# Mutating a nanobody against a Photobacterium PepSY domain

A histidine sits in a loop just ahead of an arginine-rich strand on the target, a PepSY domain-containing protein from Photobacterium. The binder facing it is a 125-residue nanobody. All structures and effects here are computed, and none has been confirmed by experiment.

Target sequence: MPVPTSVFVTAFLTVMAASTHSDYSCSTQPEETWVPMDQAREHLIQRGYHIRSFRKTRSNCYKLYGFNQEGKKVDVYFNPVDLSKVKERKNG

Starting nanobody: QVQLVESGGGLVQTGGSLRLSCAASGRISSSDDIGWFRQAPGKEREFVSSIRLSDGRTFYANSVKGRFTISRDNAKNTVYLQMNSLKAEDTAVYYCAAYSYRDNSDYPEDESEYWGQGTQVTVSS

Co-folded model of the target and the binder:
């Protein structure tokens, strides 16, 4: 009788499913389709953001730390393909 | 370390003007921004305007665009905020701050910011 290794497979699959982080995922599109970071930065500045930090995340987002159009300190996550806002947090 | 001293605050009528000054001492990096923030009673501190020292680029909150102008005098190591067409909603303590801008990299949460003591601006109707 084969050892019931279904517990291993189930635990493995559960770990993989639990690793999904939809709150921070911004795009499934390949990086070649993204607005280049320099262009994205300038676009967001023209939109009224004041940037203290701007970087890629592991969740395929562009993350802005700085101030929004109303002057509030924020962390904002953007879809790197079209620069749409995915999530905004007030930070301070 | 950097020390910042604000001046120029006071009482002014709606529609009036004031000019704030921020004199900086110590070493300010050319990669820093110097800016103005304000805090009204019972509200969070909010961004008003800044100037990027690396290229002189200026930034404004939407609520002050067209009314406020930030400028810099490198010879005196001083940043100015010219405030025109003042409104009651501009009443606040105004703070000068110096802080880093981090291009294409993490901004460490423990990165220091330097703040002045603030200057009161009161706009009466």

Numbering runs sequentially along each chain, without an antibody scheme. Each round mutates the parent sequence, the best design so far.

Initially, binder Ser50, Phe47, Phe59 and Tyr99 surround that histidine, target His50. The binder's framework also meets target Phe67 and Lys72, while its CDR3 follows the target strand from Arg52 to Arg55.

## Round 1: Y101F/R102Y/D103V

Once Y101F/R102Y/D103V is adopted in CDR3, the binder is predicted to bind much more tightly. Binder positions 101 and 103 give up a hydrogen bond and a salt bridge to target Arg41, although Val103 still rests against it. Binder Tyr102 keeps the backbone bond to target Arg52, adds one to Phe54 and leans on Ser53.

Better strand pairing and less positive charge beside a basic surface may explain the gain, though no single mutation can be credited. This variant becomes the parent sequence.

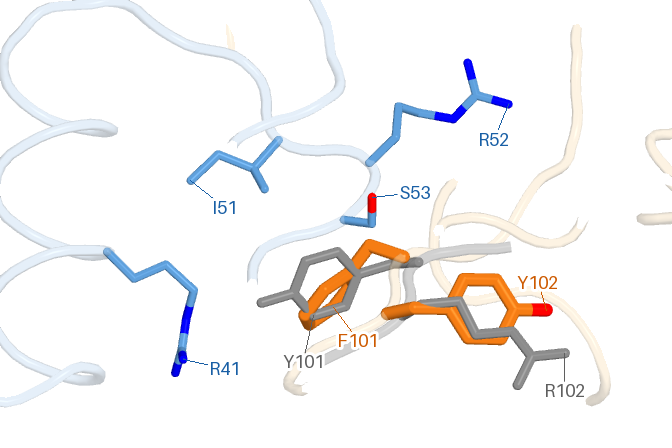
R102Y and Y101F near target Arg41, Ile51, Arg52 and Ser53, with old side chains gray, new ones orange and target residues blue. Dashes in these pictures mark polar contacts in a single prediction; the description keeps to bonds found in a majority of the models.

## Round 2: N104D/S105D

N104D/S105D is evaluated for its effect on binding, and the predicted call is strongly unfavorable. In the parent's CDR3, Asn104 makes a backbone bond to target Phe54, and Ser105 grazes the same strand. The variant has no reliable placement on the target. With binder Asp106 next door, a run of carboxylates might distort the loop. Both mutations are dropped.

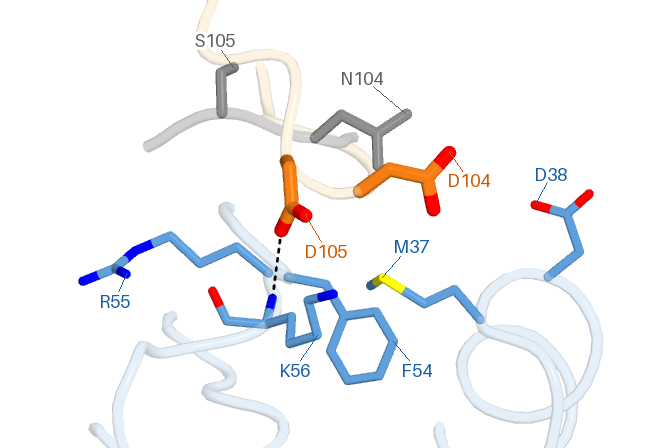
N104D and S105D near target Met37, Asp38, Phe54, Arg55 and Lys56.

## Round 3: D33T/S100N

The entry for D33T/S100N reads: predicted to bind more loosely than the parent sequence. In CDR1, binder Asp33 brushes target His50, whereas Thr33 finds no lasting partner. In CDR3, binder Asn100 only skims target Arg52, as the serine does. These faint contacts do not explain the loss, and the parent stays.

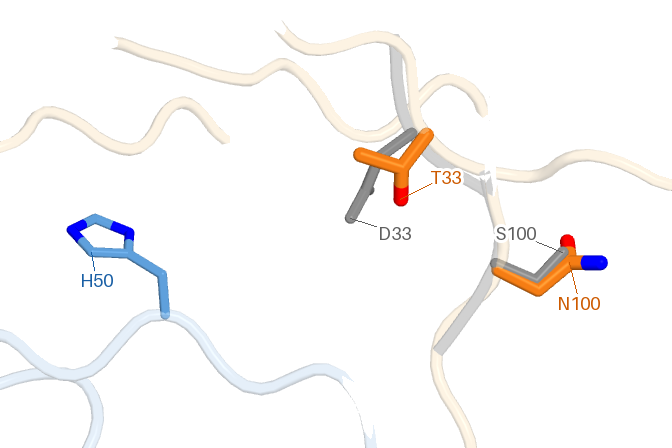
S100N and D33T with target His50.

## Round 4: F59Y/Y99K/S105T

With F59Y/Y99K/S105T in place, modelled binding is far weaker, and the complex is no longer well defined. In the parent, CDR2 Phe59 covers target Ile45 and His50, while CDR3 Tyr99 hydrogen-bonds to His50 and lies against Arg52. Lysine replaces that ring with a positive charge beside an arginine, a plausible penalty, though the added hydroxyl at 59 or methyl at 105 may contribute. Nothing is kept.

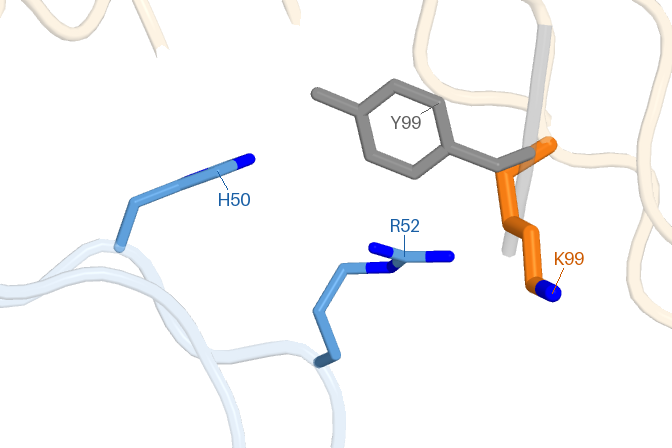
Y99K, overlaid on the parent's pose, with target His50 and Arg52.

## Round 5: S50T/Y99H/Y107W

For S50T/Y99H/Y107W, the computed verdict is strongly unfavorable. The parent's Ser50 (CDR2) and Tyr99 both hydrogen-bond to target His50, and its Tyr107 (CDR3) contacts target Arg52 and Tyr65. The variant finds no dependable pose. Although the replacements look conservative, threonine adds a branch, histidine shortens the reach and tryptophan adds bulk, any of which could spoil the fit. The parent is retained.

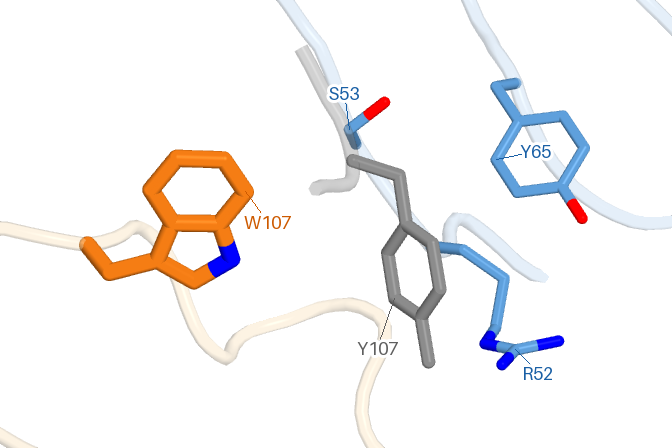
Y107W, superposed on the parent's pose, with target Arg52, Ser53 and Tyr65.

## Round 6: Y99E/Y102V/V103A

Y99E/Y102V/V103A goes down as likely much looser than the parent sequence, with no trustworthy predicted pose. These CDR3 mutations remove the ring beside target His50 and shrink the side chains resting on target Ser53 and Arg41. Glutamate might seem suited to nearby target Arg52, but any attraction fails to rescue this combination, which is discarded.

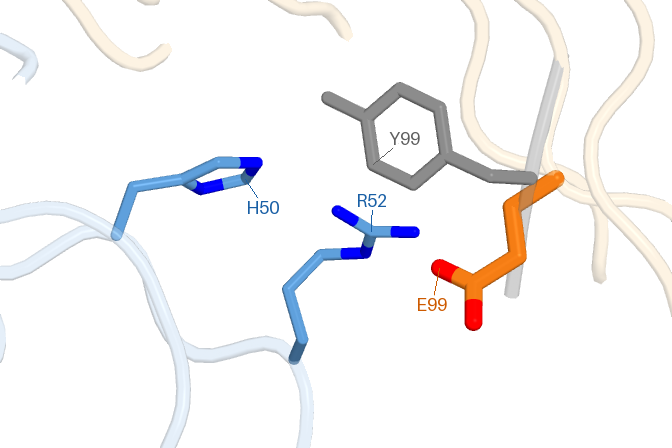
Y99E, placed on the parent's pose, with target His50 and Arg52.

## Round 7: D33Y/Y102S

Once D33Y/Y102S is adopted, the binder is expected to bind more tightly. Where the aspartate only brushes target His50, binder Tyr33 lies against it and hydrogen-bonds to target Arg41. Binder Ser102 preserves the backbone pairing with target Arg52 and Phe54 and gains a bond to Ser53.

Binder Tyr99 now also presses on His50 and Ser100 bonds to target Arg52, while Asn104 loses its backbone bond and Tyr107 leaves that arginine. A fuller aromatic enclosure and a resettled CDR3 may both help. This is the new parent sequence.

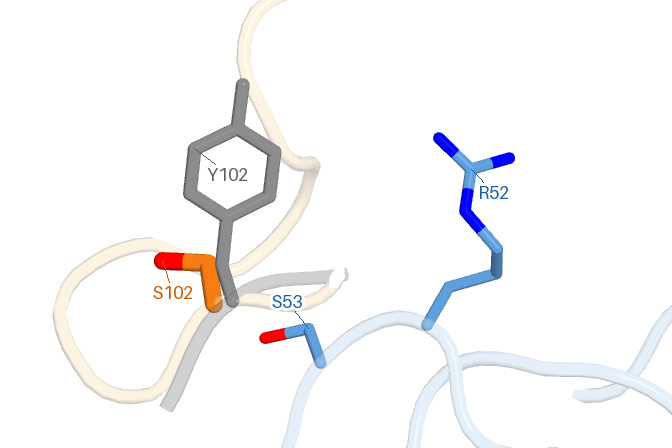
Y102S beside target Arg52 and Ser53.

## Round 8: Y99N/D106L

Evaluated for binding, Y99N/D106L draws a strongly unfavorable prediction, and its position on the target is uncertain. In the parent's CDR3, Asp106 forms salt bridges with target Arg55 and Lys63, which leucine cannot do. Asparagine at binder 99 stays polar but lacks the broad face that meets target His50 and Arg52. Either loss could matter, and neither mutation is kept.

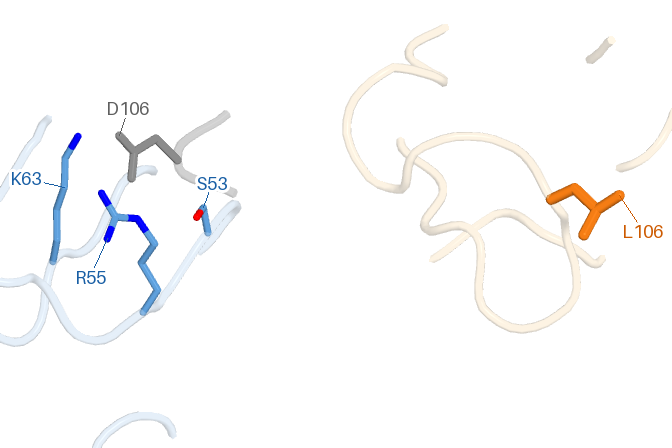
D106L, overlaid on the parent's pose, with target Ser53, Arg55 and Lys63.

## Round 9: R57M/F59Y/S102T

The note on R57M/F59Y/S102T is that modelled binding falls far below the parent's. In CDR2, Met57 forfeits the arginine's salt bridge to target Glu42, and Tyr59 keeps target Ile45 but loses His50. Binder Thr102 maintains the strand pairing, with simple contact replacing the bond to target Ser53. The weakened CDR2 contacts are a reasonable suspect. The parent stands.

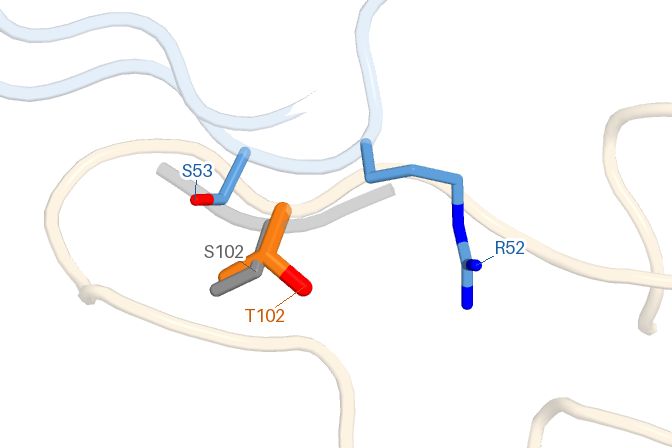
S102T beside target Arg52 and Ser53.

## Round 10: Y33L/R57M/D106N

Carrying Y33L/R57M/D106N, the binder is predicted to hold far more loosely, without a settled pose. Leucine removes the binder's ring at target His50 and its hydroxyl at Arg41. The other mutations neutralize the binder's partners for target Glu42, Arg55 and Lys63. Similar size probably cannot substitute for charge, and the set is dropped.

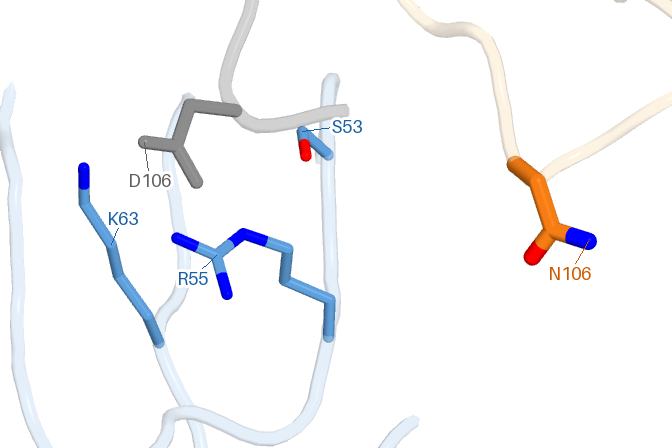
D106N, superposed on the parent's pose, with target Ser53, Arg55 and Lys63.

## Round 11: R57I/F101D/V103I

The predicted call on R57I/F101D/V103I is unfavorable. The parent's Phe101 spreads across target Arg41 and the stretch from Ile51 to Phe54. Asp101 gains a salt bridge to Arg41 but otherwise retains only target Arg52. Binder Ile57 loses the link to target Glu42, Ile103 makes only glancing contact, and Tyr33 releases Arg41. New polar contacts apparently do not repay these losses, so the parent remains.

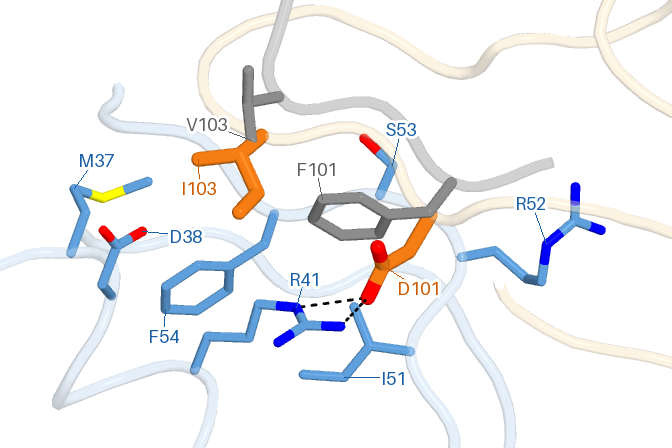
F101D and V103I near target Met37, Arg41 and Ile51 through Phe54.

## Round 12: F59Y/F101Y/D106Y

F59Y/F101Y/D106Y is entered as likely far looser than the parent sequence in the prediction. Binder Tyr59 keeps the phenylalanine's contacts this time. Tyr101 hydrogen-bonds to target Arg41 but leaves Ser53 and Phe54, while Tyr106 gives up the salt bridges to target Arg55 and Lys63. Binder Tyr33, Ser102 and Ser105 also lose hydrogen bonds. Lost charge pairing and a shifted CDR3 could account for the drop. The variant is set aside.

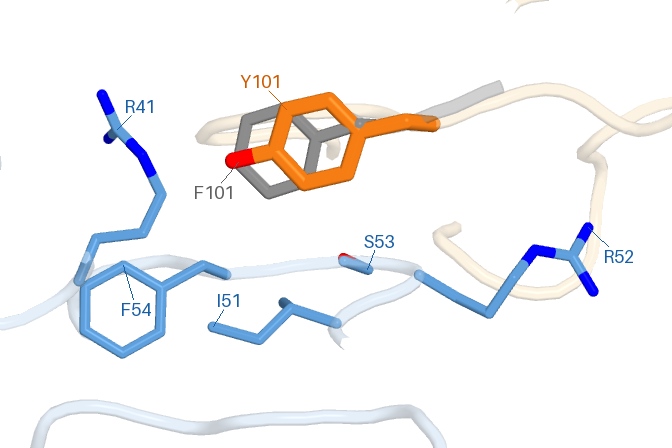
F101Y with target Arg41 and Ile51 through Phe54.

## Round 13: F101S/V103Y/P108N

With F101S/V103Y/P108N installed in CDR3, the binder is predicted to bind about as before. Binder Ser101 retains only target Arg52, and Asn108 abandons the proline's contacts with target Arg52, Ser53 and Tyr65. Meanwhile binder Tyr103 reaches beyond the valine to lie against target Met37, Arg41 and Phe54 and hydrogen-bond to Asp38. Gains and losses may cancel, and the parent is unchanged.

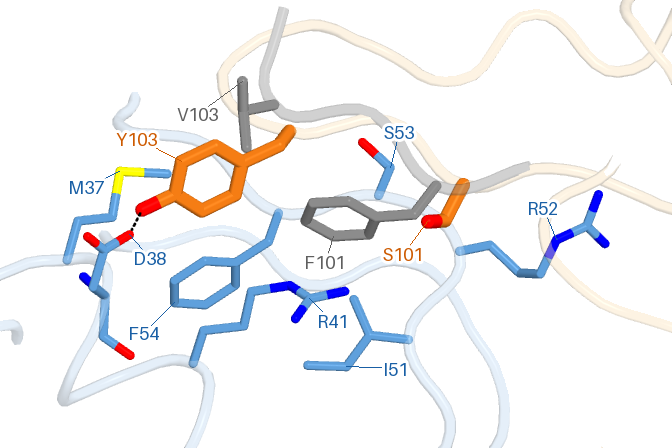
F101S and V103Y near target Met37, Asp38, Arg41 and Phe54.

## Round 14: S50N/S105T/Y107V

S50N/S105T/Y107V is assessed, and the computed effect on binding is strongly unfavorable, with no credible pose. The parent's Tyr107 rests on target Tyr65 and hydrogen-bonds to Asp75, and valine has neither the reach nor the hydroxyl for this. The other mutations enlarge binder serines beside target His50 and Ser53, where room may be limited. None carries forward.

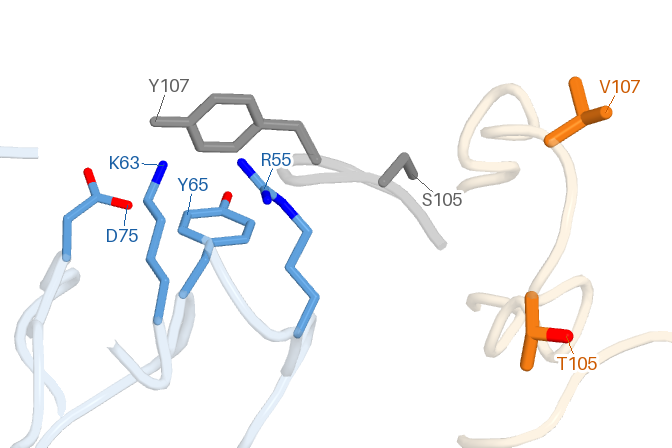
Y107V and S105T, placed on the parent's pose, with target Arg55, Lys63, Tyr65 and Asp75.

## Round 15: Y33L/R52K/Y99M

The entry for Y33L/R52K/Y99M reads: predicted to bind much more weakly, placement unresolved. Both binder tyrosines against target His50 become aliphatic, losing their rings and hydroxyls, which suggests that hydrophobicity alone is insufficient there. In CDR2, binder Arg52 sits near the like-charged target Arg41, and lysine preserves that charge. The parent stays.

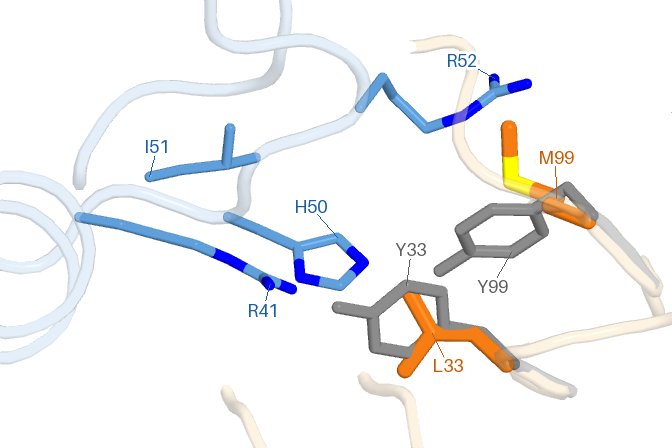
Y99M and Y33L, overlaid on the parent's pose, with target Arg41, His50, Ile51 and Arg52.

## Round 16: R57M/S100Q/V103E

After R57M/S100Q/V103E, the expected grip is far looser. Binder Met57 again loses target Glu42, Gln100 lacks the serine's bond to target Arg52, and Glu103 finds no salt bridge. Binder Phe59 also slips off target His50. Binder Arg52 picks up Glu42, but this apparently cannot compensate, and the mutations are dropped.

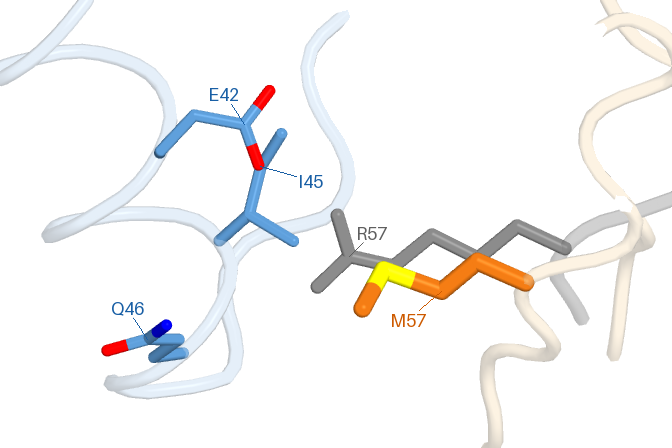
R57M near target Glu42, Ile45 and Gln46.

## Round 17: R57Y/Y99H/D106S

For R57Y/Y99H/D106S, the prediction is strongly unfavorable, and no clear binding arrangement emerges. Binder 57 and 106 lose the charges that pair with target Glu42, Arg55 and Lys63, while binder 99 offers a smaller ring to target His50. Hydroxyls probably stand in poorly for those charges, though the effects cannot be separated. The parent is kept.

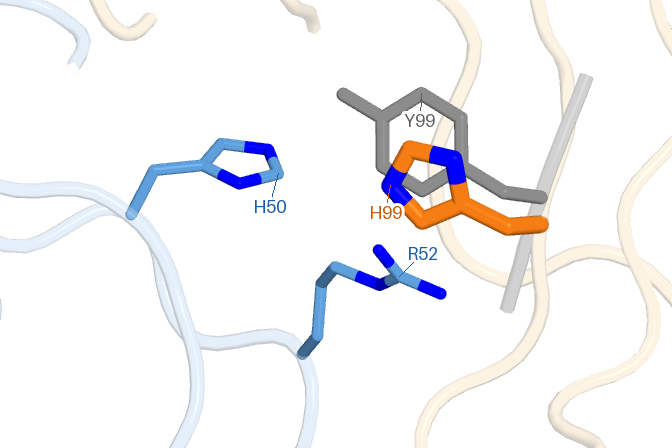
Y99H, superposed on the parent's pose, with target His50 and Arg52.

## Round 18: R52Q/V103Y/N104D

R52Q/V103Y/N104D goes down as likely tighter than the parent sequence in the prediction. Binder Gln52 makes no lasting contact but removes a positive charge near target Arg41. Tyr103 again covers target Met37, Arg41 and Phe54, now with binder Phe101 and Pro108 intact. Binder Asp104 only skirts target Arg55, and Tyr107 gains a hydrogen bond to target Lys63, while Ser102 loses its bond to Ser53.

Reduced repulsion and added aromatic contact are plausible causes. Asp104 is tolerated here, so round 2 may reflect S105D, the pairing or the earlier background. All three mutations are kept.

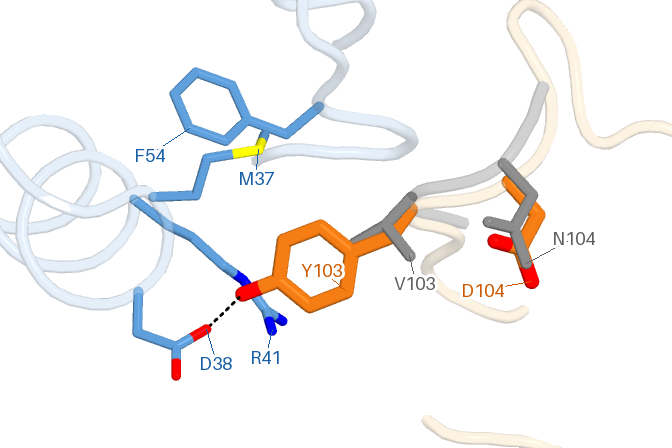
V103Y and N104D near target Met37, Asp38, Arg41 and Phe54.

## What this target wants from a binder

The best design comes from round 18 and carries D33Y/R52Q/Y101F/R102S/D103Y/N104D. It has a confidently modelled interface and is predicted to bind far better than the starting nanobody.

Final sequence: QVQLVESGGGLVQTGGSLRLSCAASGRISSSDYIGWFRQAPGKEREFVSSIQLSDGRTFYANSVKGRFTISRDNAKNTVYLQMNSLKAEDTAVYYCAAYSFSYDSDYPEDESEYWGQGTQVTVSS

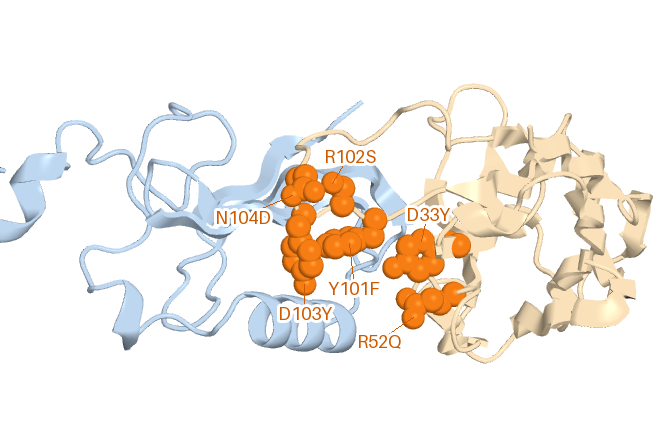
The whole final complex, with the target pale blue, the binder pale orange and side chains that differ from the start as orange spheres.

Because mutations come in groups, preferences at individual positions are inferences. The predictions favor an aromatic enclosure for target His50, built from binder Tyr33, Phe47, Phe59 and Tyr99, with a small Ser50 alongside. Every variant replacing Tyr99 loses a reliable pose. The unmutated framework supplies Phe37 and Phe47 against target Phe67, and Glu46 opposite target Lys72.

Along the target strand, the predictions favor backbone pairing through binder 102, where serine suffices, flanked by Phe101 and Tyr103 over target Arg41 and Phe54. Binder Tyr107 and Pro108 cover target Tyr65. Charges are favored where they have partners: binder Arg57 with target Glu42, Asp106 with target Arg55 and Lys63, and Glu113 with target Arg52.

The predictions argue against removing the charges at binder 57 and 106, stripping rings from around target His50, adding a hydroxyl at binder 59, enlarging binder Ser50, Ser100 or Ser105, and leaving a positive side chain beside target Arg41.